Client: The target is a DUF6266 family protein from Butyricimonas, with this sequence: MADAKMNLCKSISGQVGPNLFSKKPNGGVTVKSMPAWNGSLKEDVMRQDACFGALGRLASPMKRVLRVSCPPDNKGVKCNAKFLKINKSDIVTATRRYPEREFNPKAKPEEVFETVVDFSHLLVSYGRLLKGKVTVTLDRAARKLQFNQEANVVDGADCYADDKAYAVVFDTTNEYCLLVTLRERGESGSTSTALDEEYDLDNLAIYTFMTTRSGKQTSTSQYLTPGEE

The starting minibinder is: GERYVSLIVTDVETDEIVPVDNLTIAYESGDESPVEFLQKLLKKLFGVEPEVDSEDDDDYAEFRLRRNGKEYQVNALIFEVEQ

Folding the sequences together gives this model.
């Protein structure tokens, strides 16, 4: 049963229907000016809503990383909002969970659609800072990732020798998320991290990004494909 | 053509997503921008003037709402579907 009332963003269950728009004073948006009543959604509309919702839910297991990779700006915009803005829903695909059933326009999107995130195109950070030079290898027997970093201070580029490098390791199966502190931009070398037995080594999404020392500016994140051995 | 808005709401103090089910709003654009439309809509829905946090994009908007001593971040994706 749909809960048509929202106590200021606590919850709206199901749909935002005519009751919501009937509360509007004269001169505002009316039901007549809306091309579709959202009490019964077209399948393509529900599909897109499911994609955006899936991206929003992904921010929760990544929250500790996003606080670093999507730092608040001077306006105080929260890290999850930045994460949503840089990805929107273009990297999510939604398919019918039960393709043989008739489409139910009043069902919840997550009950109708299964969503898949394209982690190879997901951004965990966005910015003008020069991207770092980081590679990674996975030692399955030791359950260990080794990050190899080249110093990359470039004259004329937006970068500083004391910029901070990070790696992100996300288990897409179990939604464990790890932030690994690497070396400063001006240093070459390696950093290793062990992965608990609970990590699904076949389904890791791995990223790297840079911040300034203050943490206020970031680079656009890079997806890393681990080498074996 | 027909446009739709999907909303995600976050409690600013806790950073938790407010559990909302499928908040999608259909509209037909007029002379006003999508952000102006959404600002008016949110004001009518919640009785408070939303503060616009971002208006750089044609398809994405961010708002701040304050009501009863609580503050919320609203992220709105504006999209069209294939005909």
């Amino acid at each position: 049963m749909a809960d048509a009332k929202m106590n200021l963003c606590k919850s709206i269950s199901g749909q935002v229907g005519p009751n919501l728009f009937s509360k509007k004073p004269n001169g505002g948006v009316t039901v007549k000016s809306m091309p579709a009543w959202n009490g019964s959604l077209k399948e393509d509309v529900m599909r897109q809503d499911a994609c955006f919702g899936a991206l929003g839910r992904l921010a929760s297991p990544m929250k500790r990383v996003l606080r670093v990779s999507c730092p608040p700006d001077n306006k105080g915009v929260k890290c999850n909002a930045k994460f949503l803005k840089i990805n929107k829903s273009d990297i999510v695909t939604a398919t019918r969970r039960y393709p043989e059933r008739e489409f139910n326009p009043k069902a919840k999107p997550e009950e109708v659609f299964e969503t898949v995130v394209d982690f190879s195109h997901l951004l965990v950070s966005y910015g003008r800072l020069l991207k770092g030079k980081v590679t990674v290898t996975l030692d399955r027997a030791a359950r260990k990732l080794q990050f190899n970093q080249e110093a990359n201070v470039v004259d004329g580029a937006d970068c500083y020798a004391d910029d901070k490098a990070y790696a992100v390791v996300f288990d897409t199966t179990n939604e464990y998320c790890l932030l690994v502190t690497l070396r400063e931009r001006g240093e070459s070398g390696s950093t290793s991290t062990a992965l608990d037995e609970e990590y699904d080594l076949d389904n890791l999404a791995i990223y790297t990004f840079m911040t300034t020392r203050s943490g206020k500016q970031t680079s656009t994140s890079q997806y890393l494909t681990p080498g074996e051995e | 053509g027909e446009r739709y808005v999907s909303l995600i709401v976050t409690d600013v103090e806790t950073d938790e997503i407010v559990p909302v089910d499928n908040l999608t709003i259909a509209y037909e654009s007029g002379d006003e921008s999508p952000v102006e439309f959404l600002q008016k809509l949110l004001k009518k829905l919640f009785g408070v003037e939303p503060e616009v946090d971002s208006e750089d994009d044609d398809d994405y908007a961010e708002f701040r709402l304050r009501r009863n001593g609580k503050e919320y971040q609203v992220n709105a994706l504006i999209f069209e579907v294939e005909q």

Consultant: All the structures and binding effects we discuss are computed predictions, not measurements.

Client: What does Asn22Gln + Asn75Asp do to the binder?

Consultant: Predicted binding is about level, so the parent sequence stays. In a binder loop, the longer Gln22 rests against target Asp49, which Asn22 only grazes. On strand 5, Asp75 meets target Ala81 and Leu84 just as the similarly shaped Asn75 does.

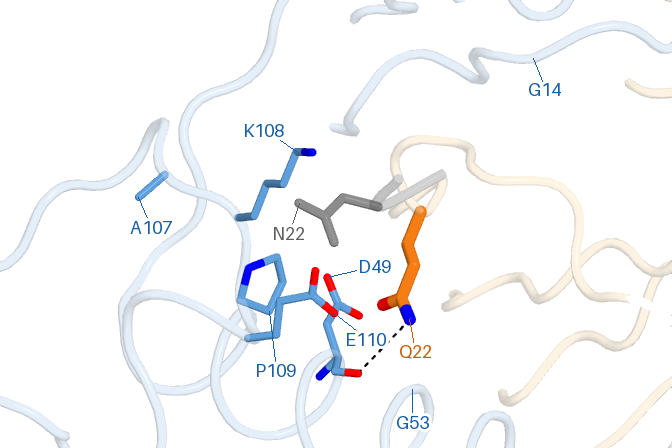
Asn22Gln near target Asp49 and Pro109, with the old side chain gray, the new one orange and target residues blue. Throughout, dashed lines are the polar contacts of just the one model drawn; the text goes by what most predictions agree on, which may be fewer bonds.

Client: And Thr24Phe + Tyr60Phe?

Consultant: This pair outperforms the parent sequence in silico and replaces it. Loop residue Thr24 touches target Leu41 and hydrogen-bonds to Asp49; Phe24 gives up that bond but spreads across target Trp37, Val45, Met46 and Asp49, a largely nonpolar patch suited to a ring. On strand 4, Phe60 keeps target Phe52, Leu84 and Lys85 but leaves Lys88. Neither change can be credited alone.

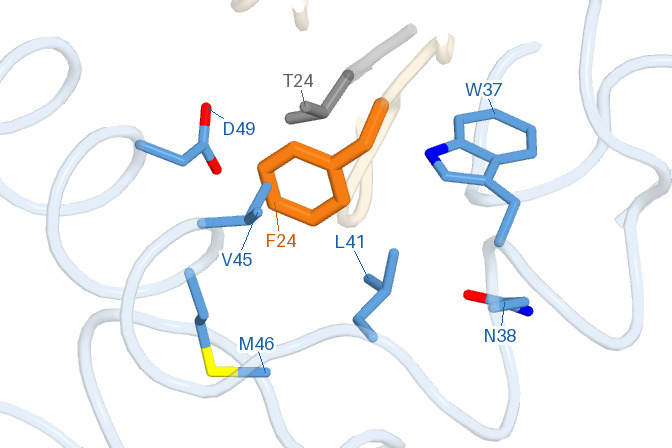
Thr24Phe with target Trp37, Leu41, Val45, Met46 and Asp49.

Client: What about Leu23Glu + Phe60Tyr + Asn75Ser?

Consultant: The model sees little difference, and the parent sequence stands. Loop position 23 moves from target Ile12 to Phe21. Tyr60 regains target Lys88 and hydrogen-bonds to the Ala81 backbone, while the smaller Ser75 draws back from target Ala81 and Leu84. Gains and losses may cancel.

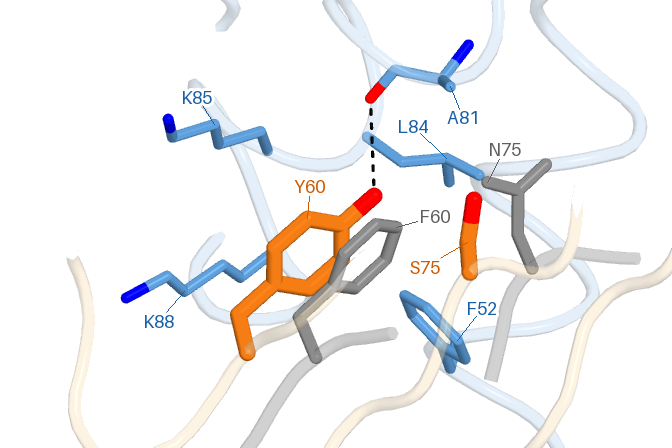
Phe60Tyr and Asn75Ser with target Phe52, Ala81, Leu84, Lys85 and Lys88.

Client: How does Asn22Arg + Leu65Tyr fare?

Consultant: It comes out behind in the prediction and is dropped. Arg22 keeps Asn22's contact with target Pro109 and forms salt bridges with Asp49 and Glu110, but sits near the like-charged target Arg57. Position 65, on strand 4, makes no lasting contact either way. Binder Ser54 also loses its hydrogen bond to target Lys85, so the new charge pairs may come at a price.

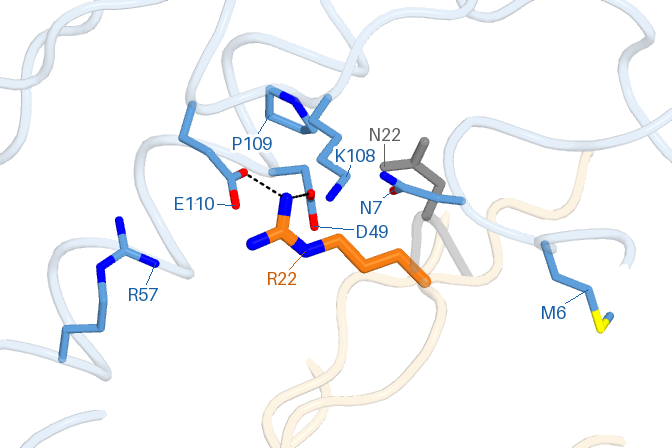
Asn22Arg with target Asp49, Arg57, Pro109 and Glu110.

Client: What happens with Phe79Met?

Consultant: It is predicted to diminish binding sharply, so Phe79 stays. On strand 5, the ring lies against target Val45 and Gln48. Methionine meets Gln48 and Asp49 instead, and binder Phe24 comes away from target Trp37 and Val45. A flexible chain probably cannot replace the broad, rigid ring covering this helix.

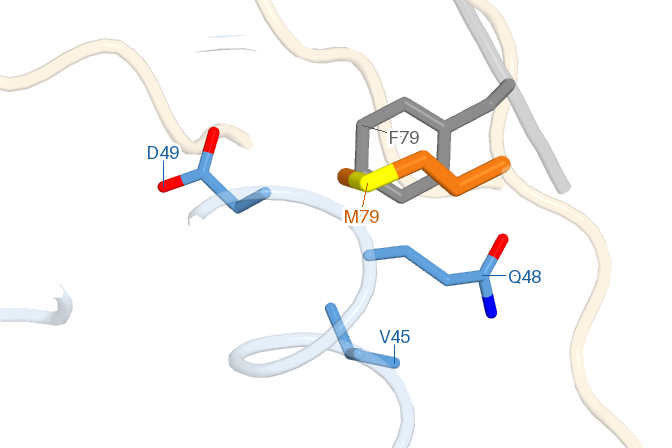
Phe79Met with target Val45, Gln48 and Asp49.

Client: And Val20Glu?

Consultant: That underperforms in silico and is set aside. This loop residue merely brushes target Ile12 as valine and Lys10 as glutamate, with no salt bridge. The binder repositions, parting its Phe24 from target Trp37 and its Ile17 from target Arg57, so the cost may be indirect.

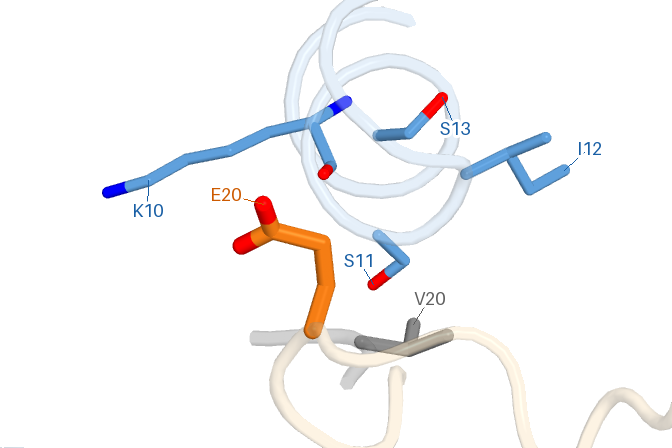
Val20Glu near target Lys10 and Ile12.

Client: What of Ser6Leu + Pro19Met + Tyr72Pro?

Consultant: By the model, this variant is far less likely to bind, and it is discarded. It has no reliable placement, so I can describe only the old contacts. Ser6, on strand 1, hydrogen-bonds to target Asp49 and touches Phe52; loop residue Pro19 skims target Cys9; Tyr72, on strand 5, leans on target Leu8. Leucine cannot make that hydrogen bond and proline tends to disrupt strands, but the blame cannot be apportioned.

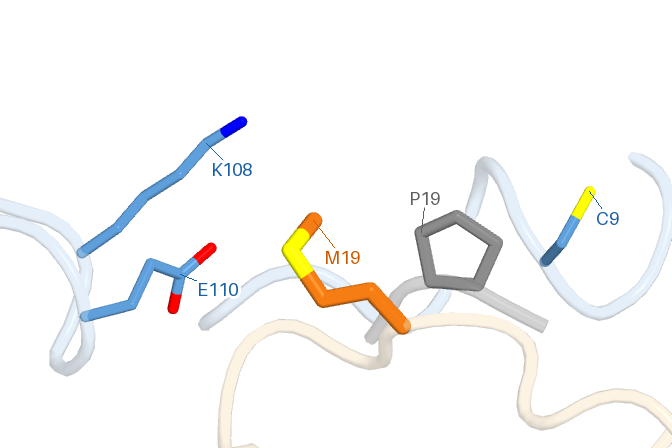
Pro19Met laid onto the parent sequence's pose, near target Cys9, Lys108 and Glu110.

Client: How about Leu65Arg?

Consultant: The prediction puts it behind, so Leu65 remains. Leucine has no persistent target contact, and arginine only grazes target Leu20 and Ser22. Binder Phe24 loses target Trp37 as the binder moves. Both replacements at 65 appear in losing variants, so leucine may support the binder's own fold.

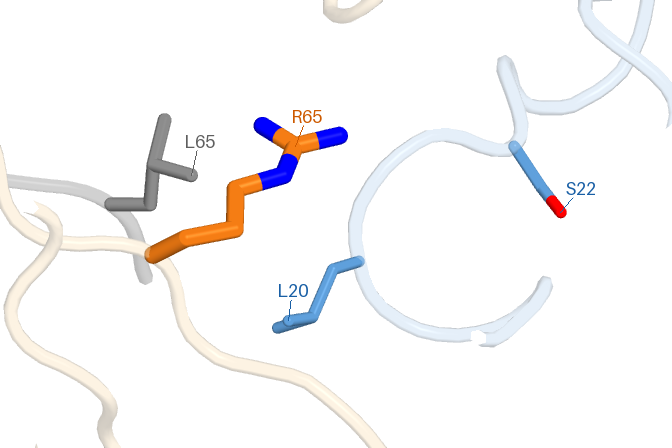
Leu65Arg near target Leu20 and Ser22, with the old binder laid onto the new pose.

Client: And Leu77Gln?

Consultant: It underperforms the parent sequence in silico and is not kept. On strand 5, Leu77 nestles against target Phe52 and Lys88. Glutamine retains Phe52 and hydrogen-bonds to target Ser89, but loses Lys88. A polar amide seems a poorer neighbour for the aromatic ring, even with the added bond.

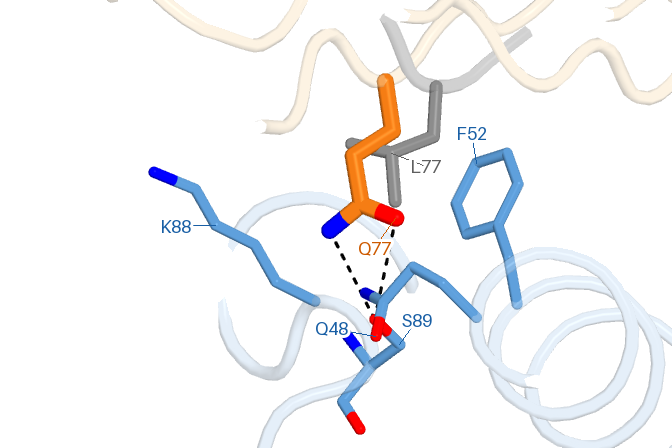
Leu77Gln with target Phe52, Lys88 and Ser89.

Client: What does Asp21Asn + Tyr27Arg give?

Consultant: Lower predicted binding, so the parent sequence holds. Loop position 21 trades glancing contacts with target Ser13, Gly14 and Lys108 for equally faint ones with Trp37 and Asn38. Position 27, on strand 2, has no regular target partner before or after. These contacts explain little, though both changes make the binder more positive against a lysine-rich target.

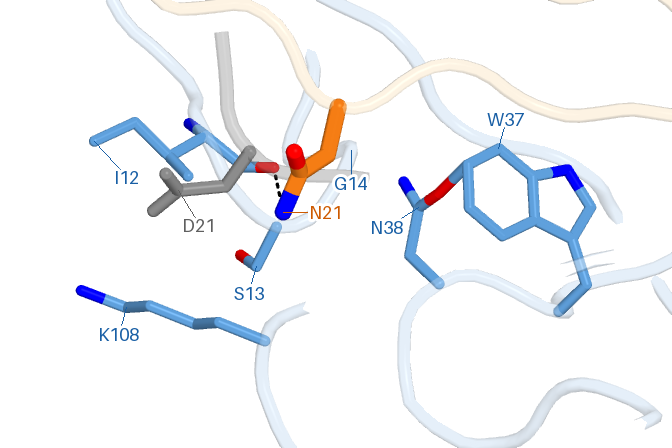
Asp21Asn near target Ser13, Gly14, Trp37, Asn38 and Lys108.

Client: What about Asp53Leu?

Consultant: It is predicted to boost binding and becomes the parent sequence. On strand 3, Asp53 hardly reaches target Lys75 and Val77, whereas leucine settles against Val77, a natural nonpolar match. Binder Arg64 also regains a hydrogen bond to the target Gly76 backbone, but several losing variants have that too, making the leucine contact the likelier reason.

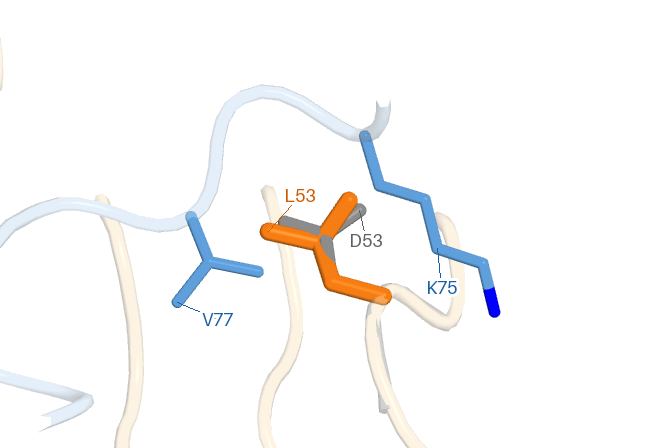
Asp53Leu near target Lys75 and Val77, with the old binder laid onto the new pose.

Client: And Asp57Tyr?

Consultant: This one is less likely to bind, by the model, and Asp57 stays. The loop aspartate lies loosely near target Lys85 and Lys88, while tyrosine rests on Lys85. The closer contact apparently does not repay removing a negative charge beside those lysines.

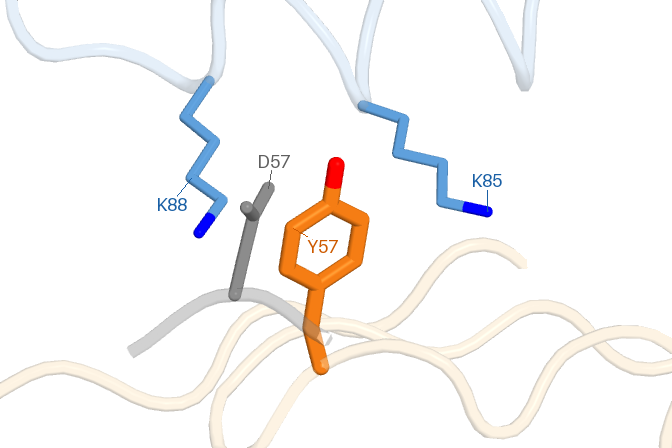
Asp57Tyr with target Lys85 and Lys88.

Client: How does Ile8Val do?

Consultant: It comes out ahead in the prediction and is carried forward. Both side chains sit on strand 1 against target Phe52 and Leu84. Valine, shorter by a carbon, may let the binder seat differently: its Glu2 now reaches target Pro35, its Asp21 target Ser13, and its Phe24 target Lys42.

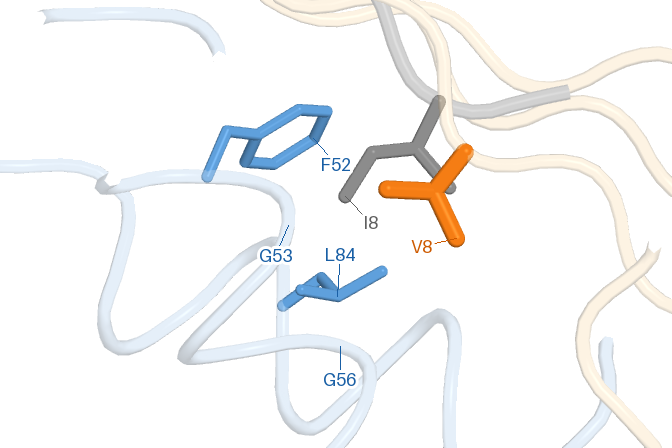
Ile8Val with target Phe52, Gly53, Gly56 and Leu84.

Client: What comes of Gly1Ser + Tyr4Phe + Asn75Ala?

Consultant: Together they outperform in silico, giving a new parent sequence. Position 1, at the binder's tip, stays clear of the target. On strand 1, Phe4 touches target Trp37, Leu41 and Val45 as Tyr4 does, and shedding the hydroxyl may suit these nonpolar neighbours. Ala75 retreats from target Ala81 and Leu84, while binder Glu62 gains target Val77. This step does not isolate which change matters.

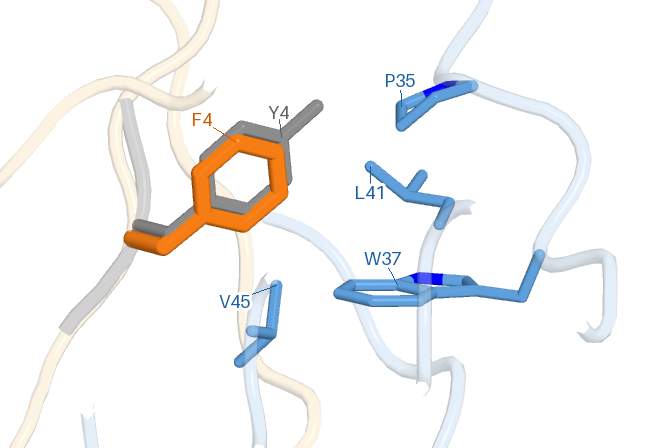
Tyr4Phe with target Pro35, Trp37, Leu41 and Val45.

Client: And Asp15Glu?

Consultant: It is essentially a tie in the prediction, so Asp15 is retained. This loop aspartate forms salt bridges with target Lys63 and Lys78. The longer glutamate adds Arg67 but no longer lies snugly against Lys63. Either acid appears to serve this basic patch.

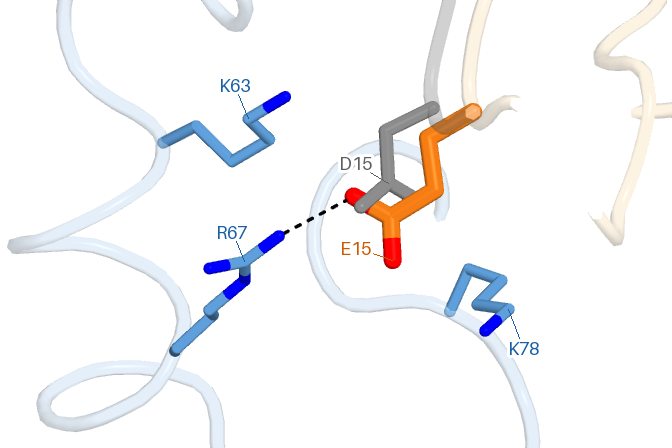
Asp15Glu with target Lys63, Arg67 and Lys78.

Client: What about Thr10Ile?

Consultant: Predicted binding hardly moves, and the parent sequence is unchanged. On strand 1, Thr10 hydrogen-bonds to target Asn80; isoleucine instead presses against Asn80 and Ala81. Binder Gln73 takes over from Arg64 in bonding to the target Gly76 backbone, and binder Asp31 loses its salt bridge with target Lys32. The exchanges seem to balance.

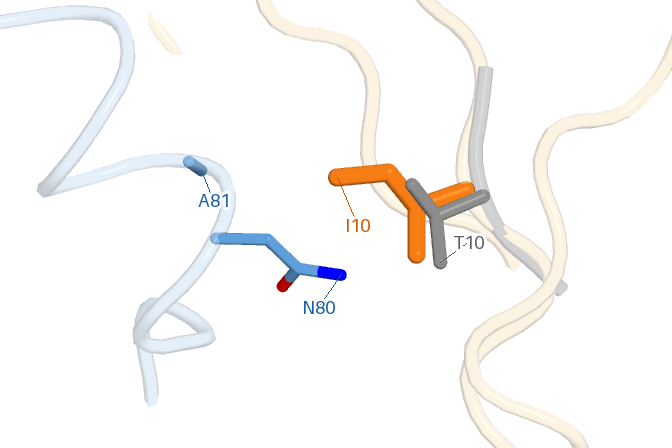
Thr10Ile with target Asn80 and Ala81.

Client: And Pro19Gln?

Consultant: It falls far behind in the prediction and is rejected. Pro19 only skims target Lys5, whereas glutamine lies against Met6 and Cys9. However, binder Asn22 loses its hydrogen bonds to the backbone of target Pro105 and Ala107, and binder Phe24 leaves target Lys42. Proline's rigidity probably shapes this loop, which would also fit the steep drop in the variant containing Pro19Met.

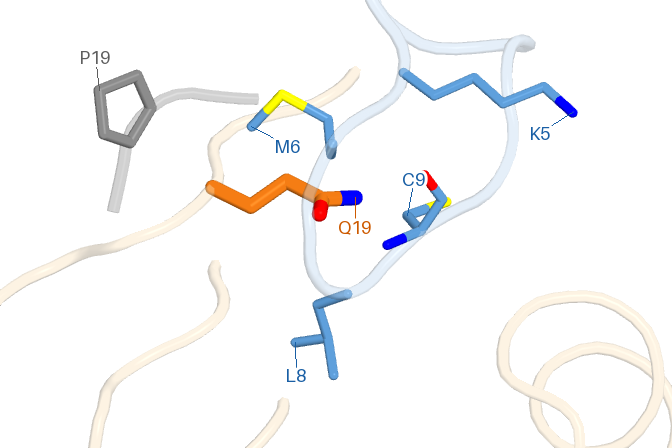
Pro19Gln with target Lys5, Met6, Leu8 and Cys9.

Client: Which design is best overall?

Consultant: The one carrying Gly1Ser + Tyr4Phe + Ile8Val + Thr24Phe + Asp53Leu + Tyr60Phe + Asn75Ala. It far outperforms the start in silico, with a confidently modelled interface: SERFVSLVVTDVETDEIVPVDNLFIAYESGDESPVEFLQKLLKKLFGVEPEVLSEDDDDFAEFRLRRNGKEYQVAALIFEVEQ

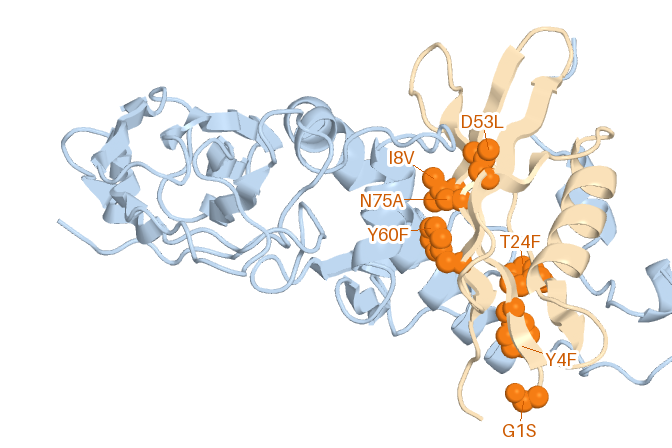
The whole final complex, with the target pale blue, the binder pale orange and side chains that differ from the start as orange spheres.

Client: So what does this target want from a binder?

Consultant: The predictions favor nonpolar cover for its helices. Around target Val45, that means aromatic rings at binder positions 4, 24 and 79, with the clearest evidence for Phe79. Against target Phe52 and Leu84, they favor a compact Val8 beside a ring at 60, plus Leu77 on Phe52. Target Val77 is well served by binder Leu53.

Polar partners complete the modelled interface: binder Ser6 bonds to target Asp49, an acid at binder position 15 faces target Lys63 and Lys78, and binder Asp56, Asp57 and Asp59 pair with target Lys85 and Lys88. Binder positions 10 and 75 look tolerant.

The predictions also favor keeping binder Pro19, Val20 and Leu65, although they make little contact. They argue against a flexible chain at 79, a polar amide at 77, trading the acid at 57 for a ring, and adding salt bridges or hydrogen bonds at the expense of the existing fit.